A binder for this site on deoxyhypusine hydroxylase faces a mixed chemical problem. The largely helical surface sets hydrophobic side chains among acidic and basic ones, and covering such a patch means displacing water from charged groups that may then need new partners.

The target sequence is: MVTEQEVDSIGQRLVDPLQPLQARFRALFTLRGLGGPSAIAWISRAFKDDSALLKHELAYCLGQMQDTRAIPVLVDVLRDTHQEPMVRHEAGEALGAIGNPEVLELLKQYSTDPVVEHVEIAVGLYN

The starting binder, a nanobody, is: EVQLLESGGGEVQPGGSLRLSCAASGFTVEDYYMSWYRQAPGKQREWVSTINRLDNTYYAESVKGRFTISRDNAKNTLYLQMSSLRAEDTAVYYCATAEFALFLTDPNEYDYWGQGTLVTVKP

Predicted complex (target, then binder):
Amino acid sequence: MVTEQEVDSIGQRLVDPLQPLQARFRALFTLRGLGGPSAIAWISRAFKDDSALLKHELAYCLGQMQDTRAIPVLVDVLRDTHQEPMVRHEAGEALGAIGNPEVLELLKQYSTDPVVEHVEIAVGLYN
Amino acid sequence: EVQLLESGGGEVQPGGSLRLSCAASGFTVEDYYMSWYRQAPGKQREWVSTINRLDNTYYAESVKGRFTISRDNAKNTLYLQMSSLRAEDTAVYYCATAEFALFLTDPNEYDYWGQGTLVTVKP
Repeated sequence: MVTEQEVDSIGQRLVDPLQPLQARFRALFTLRGLGGPSAIAWISRAFKDDSALLKHELAYCLGQMQDTRAIPVLVDVLRDTHQEPMVRHEAGEALGAIGNPEVLELLKQYSTDPVVEHVEIAVGLYN
Repeated sequence: EVQLLESGGGEVQPGGSLRLSCAASGFTVEDYYMSWYRQAPGKQREWVSTINRLDNTYYAESVKGRFTISRDNAKNTLYLQMSSLRAEDTAVYYCATAEFALFLTDPNEYDYWGQGTLVTVKP
């Protein structure tokens, strides 16, 4: 069983911009595999990073984790009109993959937003 | 214990300005959705503005361009700068908060509310 301290160590590597990007991705993929509220909290904090590539992968991983605790950060990203378009789009895809009915209703409100237009709203289809 | 305390309400002439404050305790305003609502006599509470955890701001159409929501994280305080005030802005103004709000304009999304501060714009 992975301890809370071990999760925190991995999370600290993820959010540290001085770490090599490859090491940050490995930390991200490890947190994706561990799951749980602590892993999601660390991934959520990493959205403050400057790297659009990293942030895109954060959203992608959260969608794969299928955990409704990821919904708040993904909605925050979707709503953030100053966020990189590729990151906003992937947050929409991740929300669609999780498939929570109230969240899918929110996604429909973004159907005319050019950044998130054509995001697949796949209630049950994405997985 | 979460507490919200509004202040800064008062009487103002049309076209005037006011700044409302909402002092928060028991949580960090930076980590929460913070909203302003208002309730005019005989009407239902209506959403005015929200600032989210990423400092994105949202406004009801009736106040857009006239009101500015902001916060001071060091003072743990939410603000609403109101300008170009009109008689229809007369209401009791409430601050409200939740860790997350999926539908910004639904008051049921917010767990904690202040007592309100009265803004009166003379006719």

Residues are numbered sequentially along each chain, not by an antibody scheme. All structures and effects on binding described here are computed predictions, not laboratory measurements. Each variant is built on the running best, initially the starting design, and its substitutions carry forward only if it improves on it.

The first variant changes tyrosine 58 to threonine in CDR2 and phenylalanine 100 to isoleucine in CDR3. Tyr58 rests against the target's Arg79, and Phe100 against its Pro72 and Val75. Relative to the running best, the pair is predicted to disfavor complex formation. No reliable pose emerges. Both aromatic rings give way to smaller branched side chains, but their effects cannot be separated.

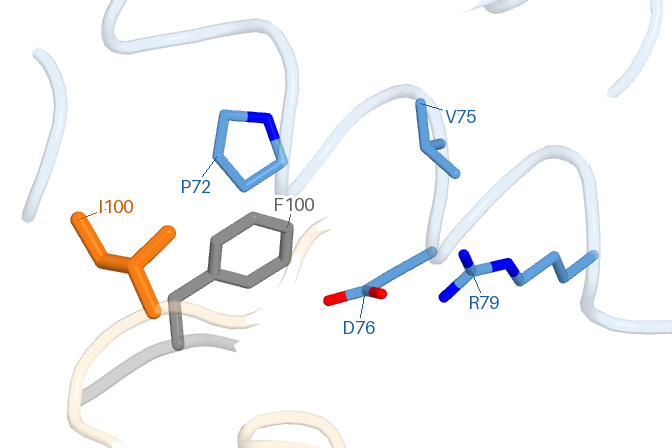
Phenylalanine 100 to isoleucine, with the old side chain gray, the new one orange, and target Pro72, Val75, Asp76 and Arg79 blue. These views use one predicted model apiece and draw its polar contacts as dashes; only those that persist from model to model count as bonds in the text.

Next, tyrosine 58 to phenylalanine removes a hydroxyl beside target Arg79, while alanine 101 to leucine enlarges a CDR3 residue whose backbone hydrogen-bonds to that arginine. This variant loses predicted affinity. Its placement is uncertain, so either the missing hydroxyl or the added bulk could be responsible.

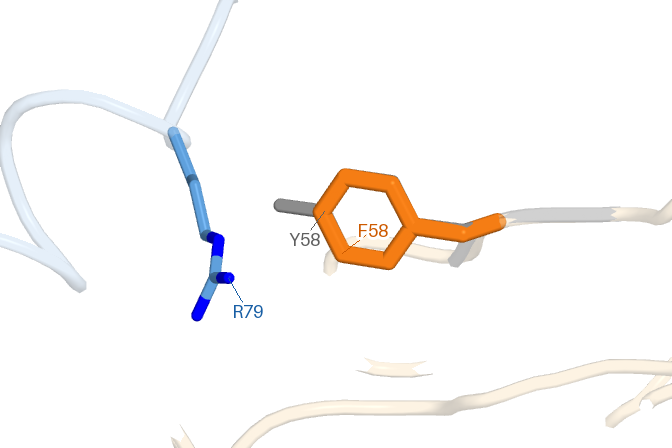
Tyrosine 58 to phenylalanine, overlaid on the earlier pose beside target Arg79.

Aspartate 31 to isoleucine in CDR1 comes with phenylalanine 103 to histidine in CDR3. Asp31 has no stable partner, and Phe103 only grazes the target's Arg79, Glu102, Glu105, Leu106 and Gln109. The variant behaves in the model as a greatly improved binder, and both substitutions carry forward. Ile31 makes no lasting contact, and His103 just brushes target Gln109. A smaller, more polar ring may suit those charged surroundings, but the contacts do not explain so large a gain.

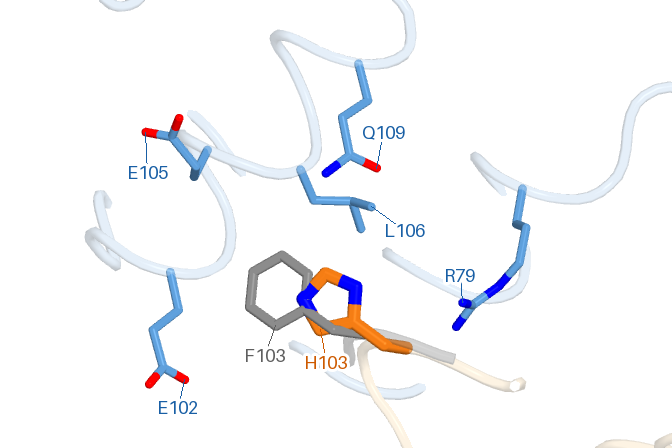
Phenylalanine 103 to histidine, with target Arg79, Glu102, Glu105, Leu106 and Gln109.

Within CDR3, phenylalanine 100 to glycine is paired with leucine 104 to isoleucine. Phe100 covers target Pro72 and Val75, and Leu104 lies against target Arg79. Computed affinity turns out much lower, with no dependable pose. Glycine removes a hydrophobic side chain and loosens the backbone, a plausible cost, though isoleucine's different branching may contribute.

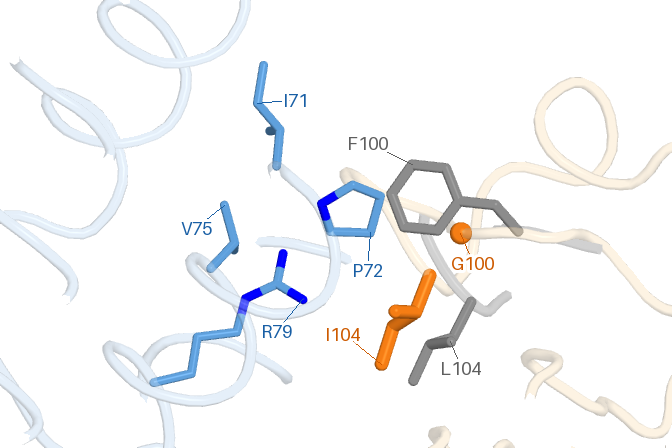
Phenylalanine 100 to glycine and leucine 104 to isoleucine, with target Ile71, Pro72, Val75 and Arg79.

Leucine 54 to aspartate alters a CDR2 residue nestled against the target's Phe47, Val73 and Asp76. The substitution is expected to strongly disfavor complex formation. The binder cannot be placed with confidence, probably because a carboxylate fits poorly between hydrophobic groups and another negative charge.

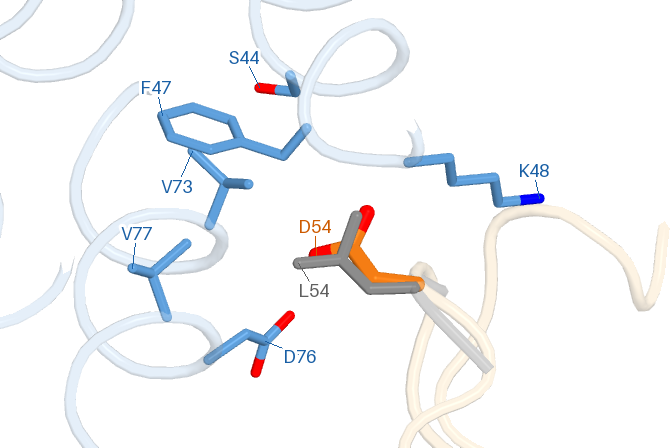
Leucine 54 to aspartate, overlaid on the earlier pose with target Ser44, Phe47, Lys48, Val73, Asp76 and Val77.

Asparagine 56 to arginine replaces a CDR2 amide that touches and hydrogen-bonds to target Asp80. The variant loses modelled affinity. Arg56 forms a salt bridge with Asp80 and a hydrogen bond to target His82, but the binder's Arg53 and Leu54 lose their respective salt bridge and packing with target Asp76, and its Tyr58 leaves target Arg79. One attractive charge pair apparently costs several neighboring contacts.

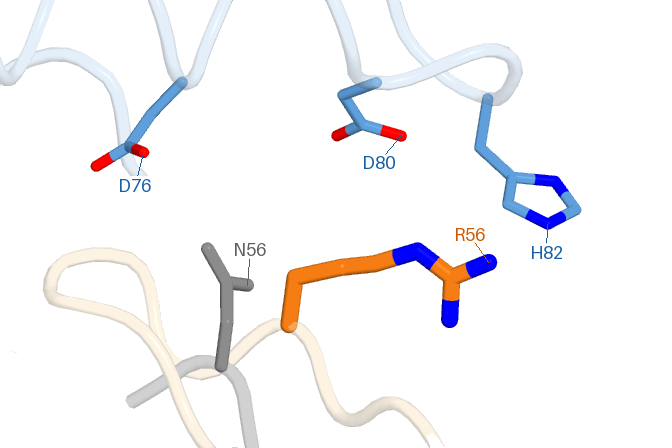
Asparagine 56 to arginine, with target Asp76, Asp80 and His82.

Leucine 54 to tryptophan and asparagine 56 to histidine enlarge both of these residues, the first facing target Phe47, Val73 and Asp76 and the second target Asp80. The result is modelled as a severely compromised binder. Trp54 additionally reaches the target's Lys48, Val77 and Ser44 backbone, and His56 keeps the hydrogen bond to Asp80. However, the losses include a salt bridge from binder Glu30 to target Lys48 and the packing of binder Tyr58 on target Arg79. The larger rings may gain local contact at the expense of overall fit.

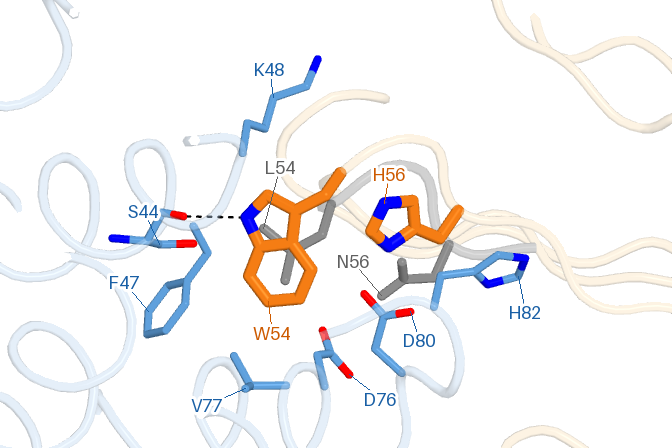
Leucine 54 to tryptophan and asparagine 56 to histidine, with target Ser44, Phe47, Lys48, Asp76, Val77, Asp80 and His82.

Aspartate 55 to glutamine in CDR2 accompanies alanine 101 to tyrosine. Asp55 skims target Lys48, and the Ala101 backbone hydrogen-bonds to target Arg79. Predicted affinity turns out far lower, and the pose is unresolved. Both variants that enlarge position 101 fare poorly, suggesting limited room, although neither isolates that change.

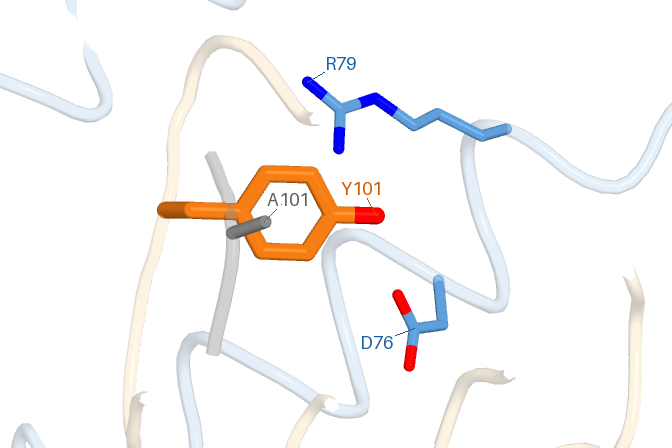
Alanine 101 to tyrosine, with target Asp76 and Arg79.

Valine 29 to phenylalanine changes a CDR1 residue with no persistent target contact. In the prediction it seems to favor complex formation, and it joins the running best. Phe29 does not engage the target either, but binder Arg53 now meets target Val73, and binder Phe100 reaches target Ile71. The binder's Glu30 loses its bridge to target Lys48, and its Tyr33 stops packing against target Asp76. The benefit is presumably indirect, perhaps through the way the loops settle.

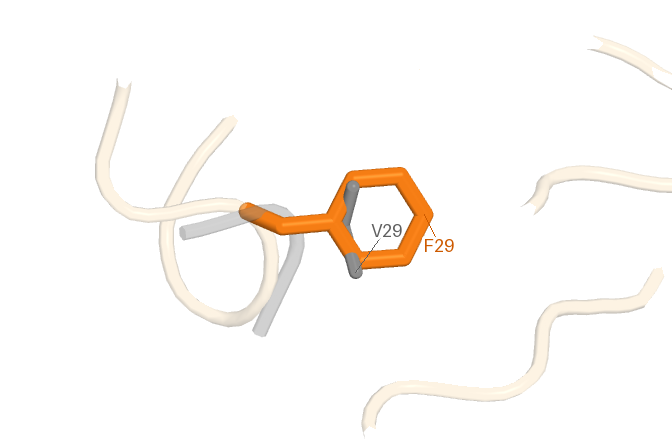
Valine 29 to phenylalanine, with no target residue near enough to draw.

Arginine 53 to leucine removes a charge from a CDR2 residue lying against target Val73. The variant loses computed affinity. The pose shifts, with Leu53 contacting target Ser44 and Arg45 and CDR1 reaching target Asp8 and Trp42. The likely cost is that binder Phe100 leaves target Ile71 and Pro72, while binder Asn56 no longer packs against target Asp80.

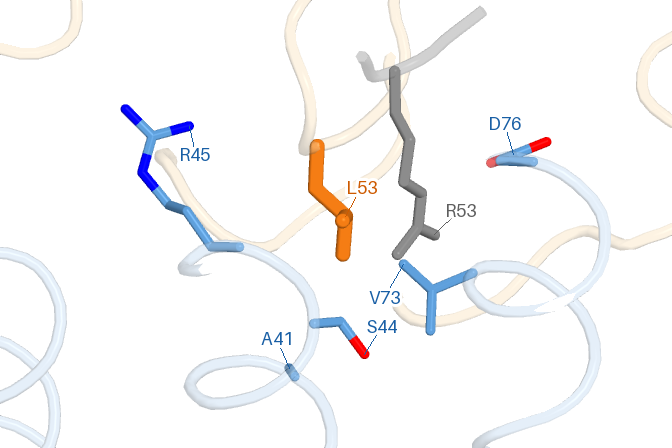
Arginine 53 to leucine, with target Ala41, Ser44, Arg45, Val73 and Asp76.

Aspartate 55 to lysine is combined with leucine 104 to phenylalanine. In the running best, Asp55 forms a salt bridge with target Lys48, and Leu104 touches target Arg79. The variant behaves as a much poorer binder in the model. Phe104 still meets Arg79, but Lys55 finds no partner, and binder Leu54 slips off target Phe47 and Val73. Repulsion between the two lysines is a reasonable suspect, though it is not tested alone.

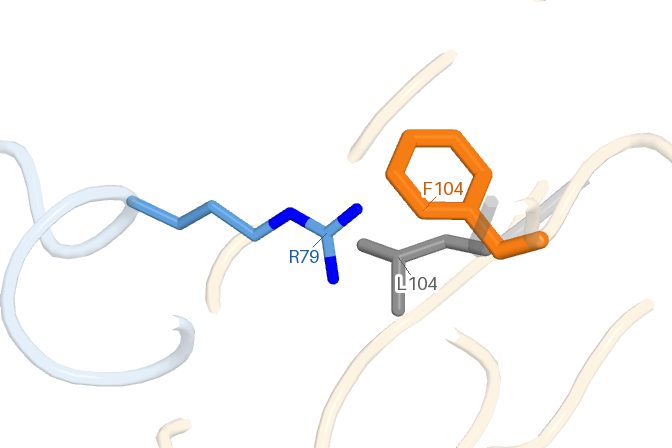
Leucine 104 to phenylalanine, with target Arg79.

Asparagine 52 to arginine lengthens a CDR2 side chain that sits against target Asp76. Expected affinity turns out much lower, and no trustworthy pose is found. Although the charges are complementary, arginine may simply be too long for this space.

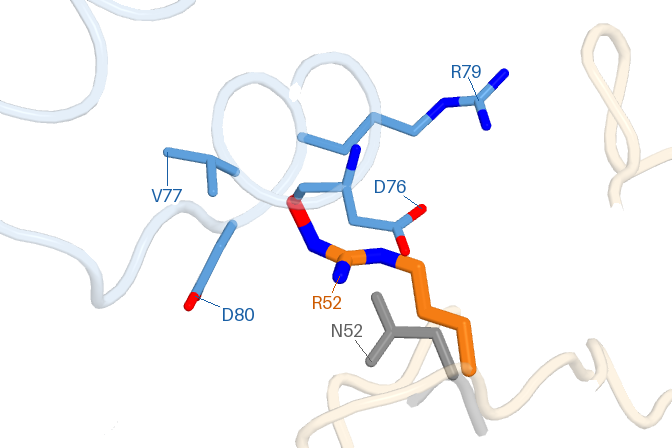
Asparagine 52 to arginine, with target Asp76, Val77, Arg79 and Asp80.

Leucine 104 to glutamine puts an amide where a hydrocarbon leans on target Arg79. Relative to the running best, it is predicted to disfavor the complex. Gln104 keeps the packing and adds a hydrogen bond to Arg79, but the backbone of binder Ala101 loses its own. Trading a backbone bond for one from a flexible side chain may be a poor exchange.

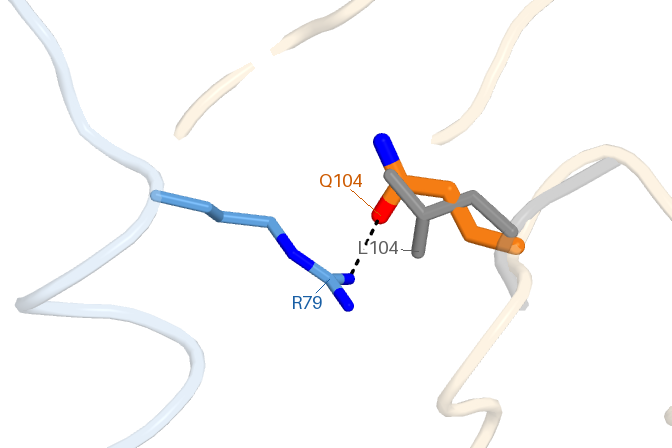
Leucine 104 to glutamine, with target Arg79.

Tyrosine 58 to leucine changes another residue resting on target Arg79. This variant suffers a large loss of predicted affinity. Leu58 makes no steady contact, and renewed packing of binder Tyr33 on target Asp76 does not compensate. Leucine probably lacks the reach and flat face that let tyrosine lie against arginine.

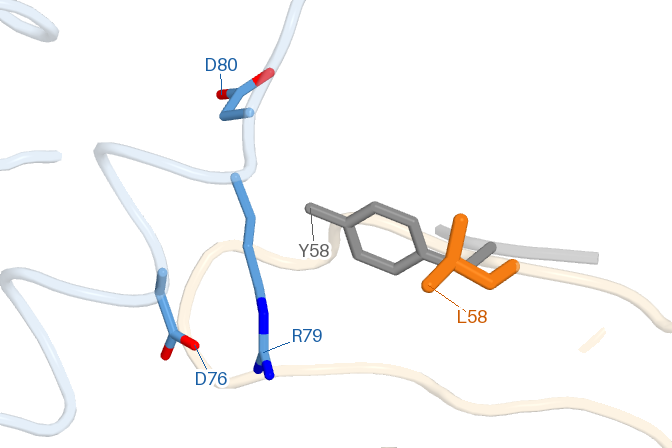
Tyrosine 58 to leucine, with target Asp76, Arg79 and Asp80.

Tyrosine 33 to tryptophan in CDR1 comes with leucine 104 to proline. Tyr33 hydrogen-bonds to target Asp76, while Leu104 contacts target Arg79. The variant is modelled as a badly compromised binder. Trp33 preserves the hydrogen bond, but Pro104 scarcely reaches Arg79, and the binder's Tyr58, Phe100 and Ala101 each lose a contact. Proline may distort CDR3, though a cost from tryptophan cannot be excluded.

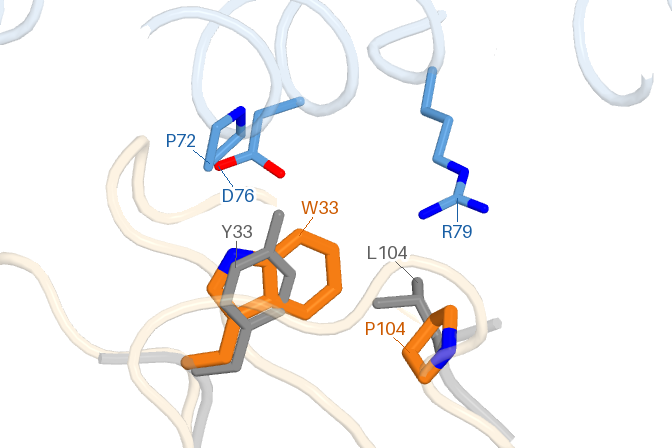
Tyrosine 33 to tryptophan and leucine 104 to proline, with target Pro72, Asp76 and Arg79.

Asparagine 52 to arginine and arginine 53 to alanine move a positive charge one place along CDR2, where the original residues touch target Asp76 and Val73, respectively. Computed affinity turns out far lower, without a credible pose. Shrinking the neighbor evidently does not rescue arginine at position 52.

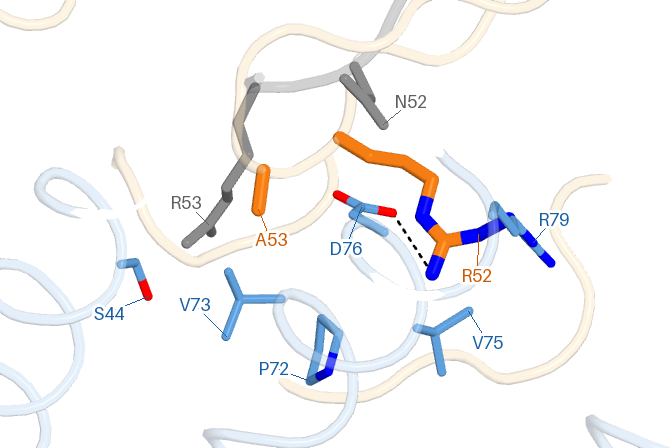
Asparagine 52 to arginine and arginine 53 to alanine, with target Ser44, Pro72, Val73, Val75, Asp76 and Arg79.

Phenylalanine 100 to leucine trims the side chain covering target Ile71, Pro72 and Val75. It seems to leave modelled complex formation about the same, so Phe100 stays. Leu100 retains the contacts with Ile71 and Pro72, and binder Tyr33 gains packing on target Asp76. Hydrophobic cover appears to matter more here than aromaticity.

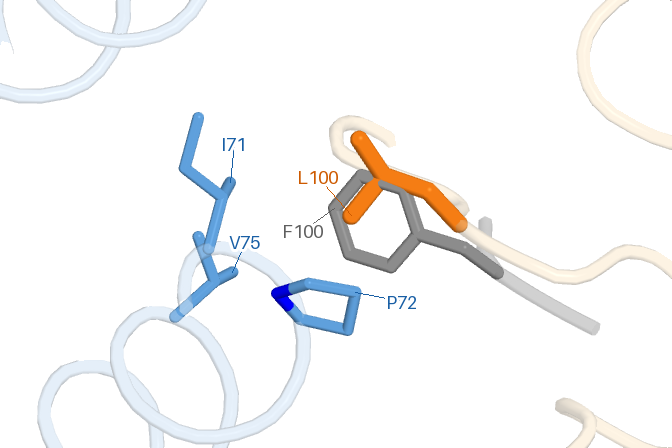
Phenylalanine 100 to leucine, with target Ile71, Pro72 and Val75.

Isoleucine 31 to aspartate restores the starting residue, alongside arginine 53 to leucine. Ile31 has no stable contact, and Arg53 lies against target Val73. The variant gains predicted affinity and becomes the running best. Asp31 forms a salt bridge with target Arg45, while Leu53 packs against target Pro72 and Val73 and hydrogen-bonds through its backbone to target Asp76. Some contacts lapse, including binder Tyr58's packing and binder Asn56's hydrogen bond. Since Leu53 alone is unfavorable on the same background, the new salt bridge may hold the binder in a pose where leucine fits.

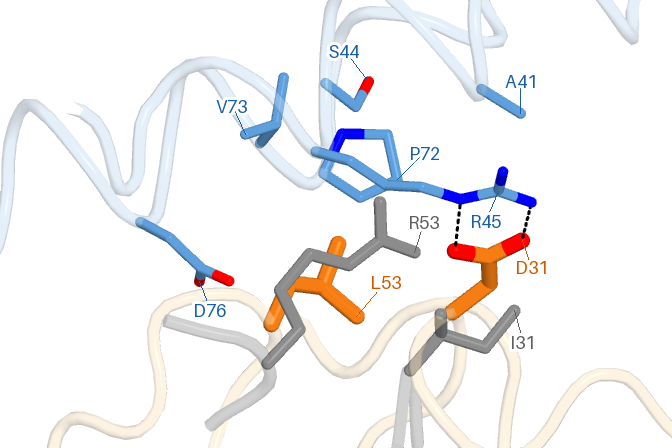
Isoleucine 31 to aspartate and arginine 53 to leucine, with target Ala41, Ser44, Arg45, Pro72, Val73 and Asp76.

This variant is the best overall, with a confidently modelled interface and far better predicted binding than the start. Its net substitutions are valine 29 to phenylalanine, arginine 53 to leucine and phenylalanine 103 to histidine.

Its sequence is: EVQLLESGGGEVQPGGSLRLSCAASGFTFEDYYMSWYRQAPGKQREWVSTINLLDNTYYAESVKGRFTISRDNAKNTLYLQMSSLRAEDTAVYYCATAEFALHLTDPNEYDYWGQGTLVTVKP

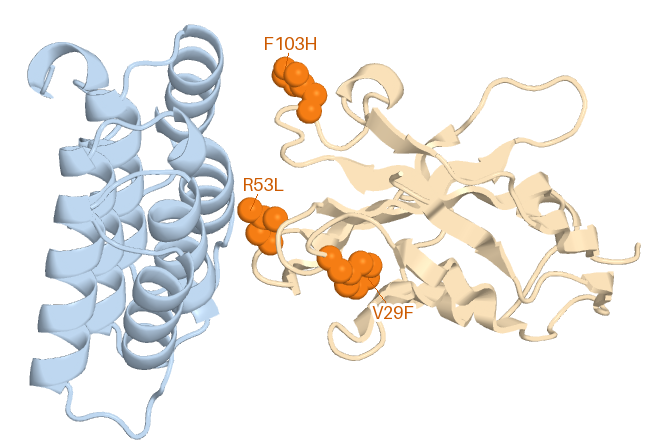
The final complex, with the target pale blue, the binder pale orange and side chains that differ from the start as orange spheres.

Against this target, the predictions favor hydrophobic contacts flanked by well-matched polar groups. Leucines at binder positions 53 and 54 cover the target's Phe47, Pro72, Val73 and Val77, and phenylalanine or leucine at 100 covers its Ile71 and Pro72. Acidic residues at 30 and 31 pair with target Arg45, and another at 55 with target Lys48; leucine at 53 is favored only together with aspartate at 31. The binder's Tyr33 and Asn52 hydrogen-bond to target Asp76, and its compact Asn56 meets target Asp80. Target Arg79 is held by binder Leu104 and the backbone of binder Leu102, whose side chain lies against the target's Glu102 and Leu106. Away from the main contacts, the favored design has phenylalanine at 29 and histidine at 103.

The predictions disfavor a negative charge at 54, arginine at 52 or 56, glutamine at 104 and leucine in place of Tyr58, even though that tyrosine's contact is absent from the final model. Paired substitutions warn more tentatively against lysine at 55, glycine at 100, proline at 104 and extra bulk at 54 or 101. A new salt bridge or hydrogen bond should always be weighed against the contacts it displaces.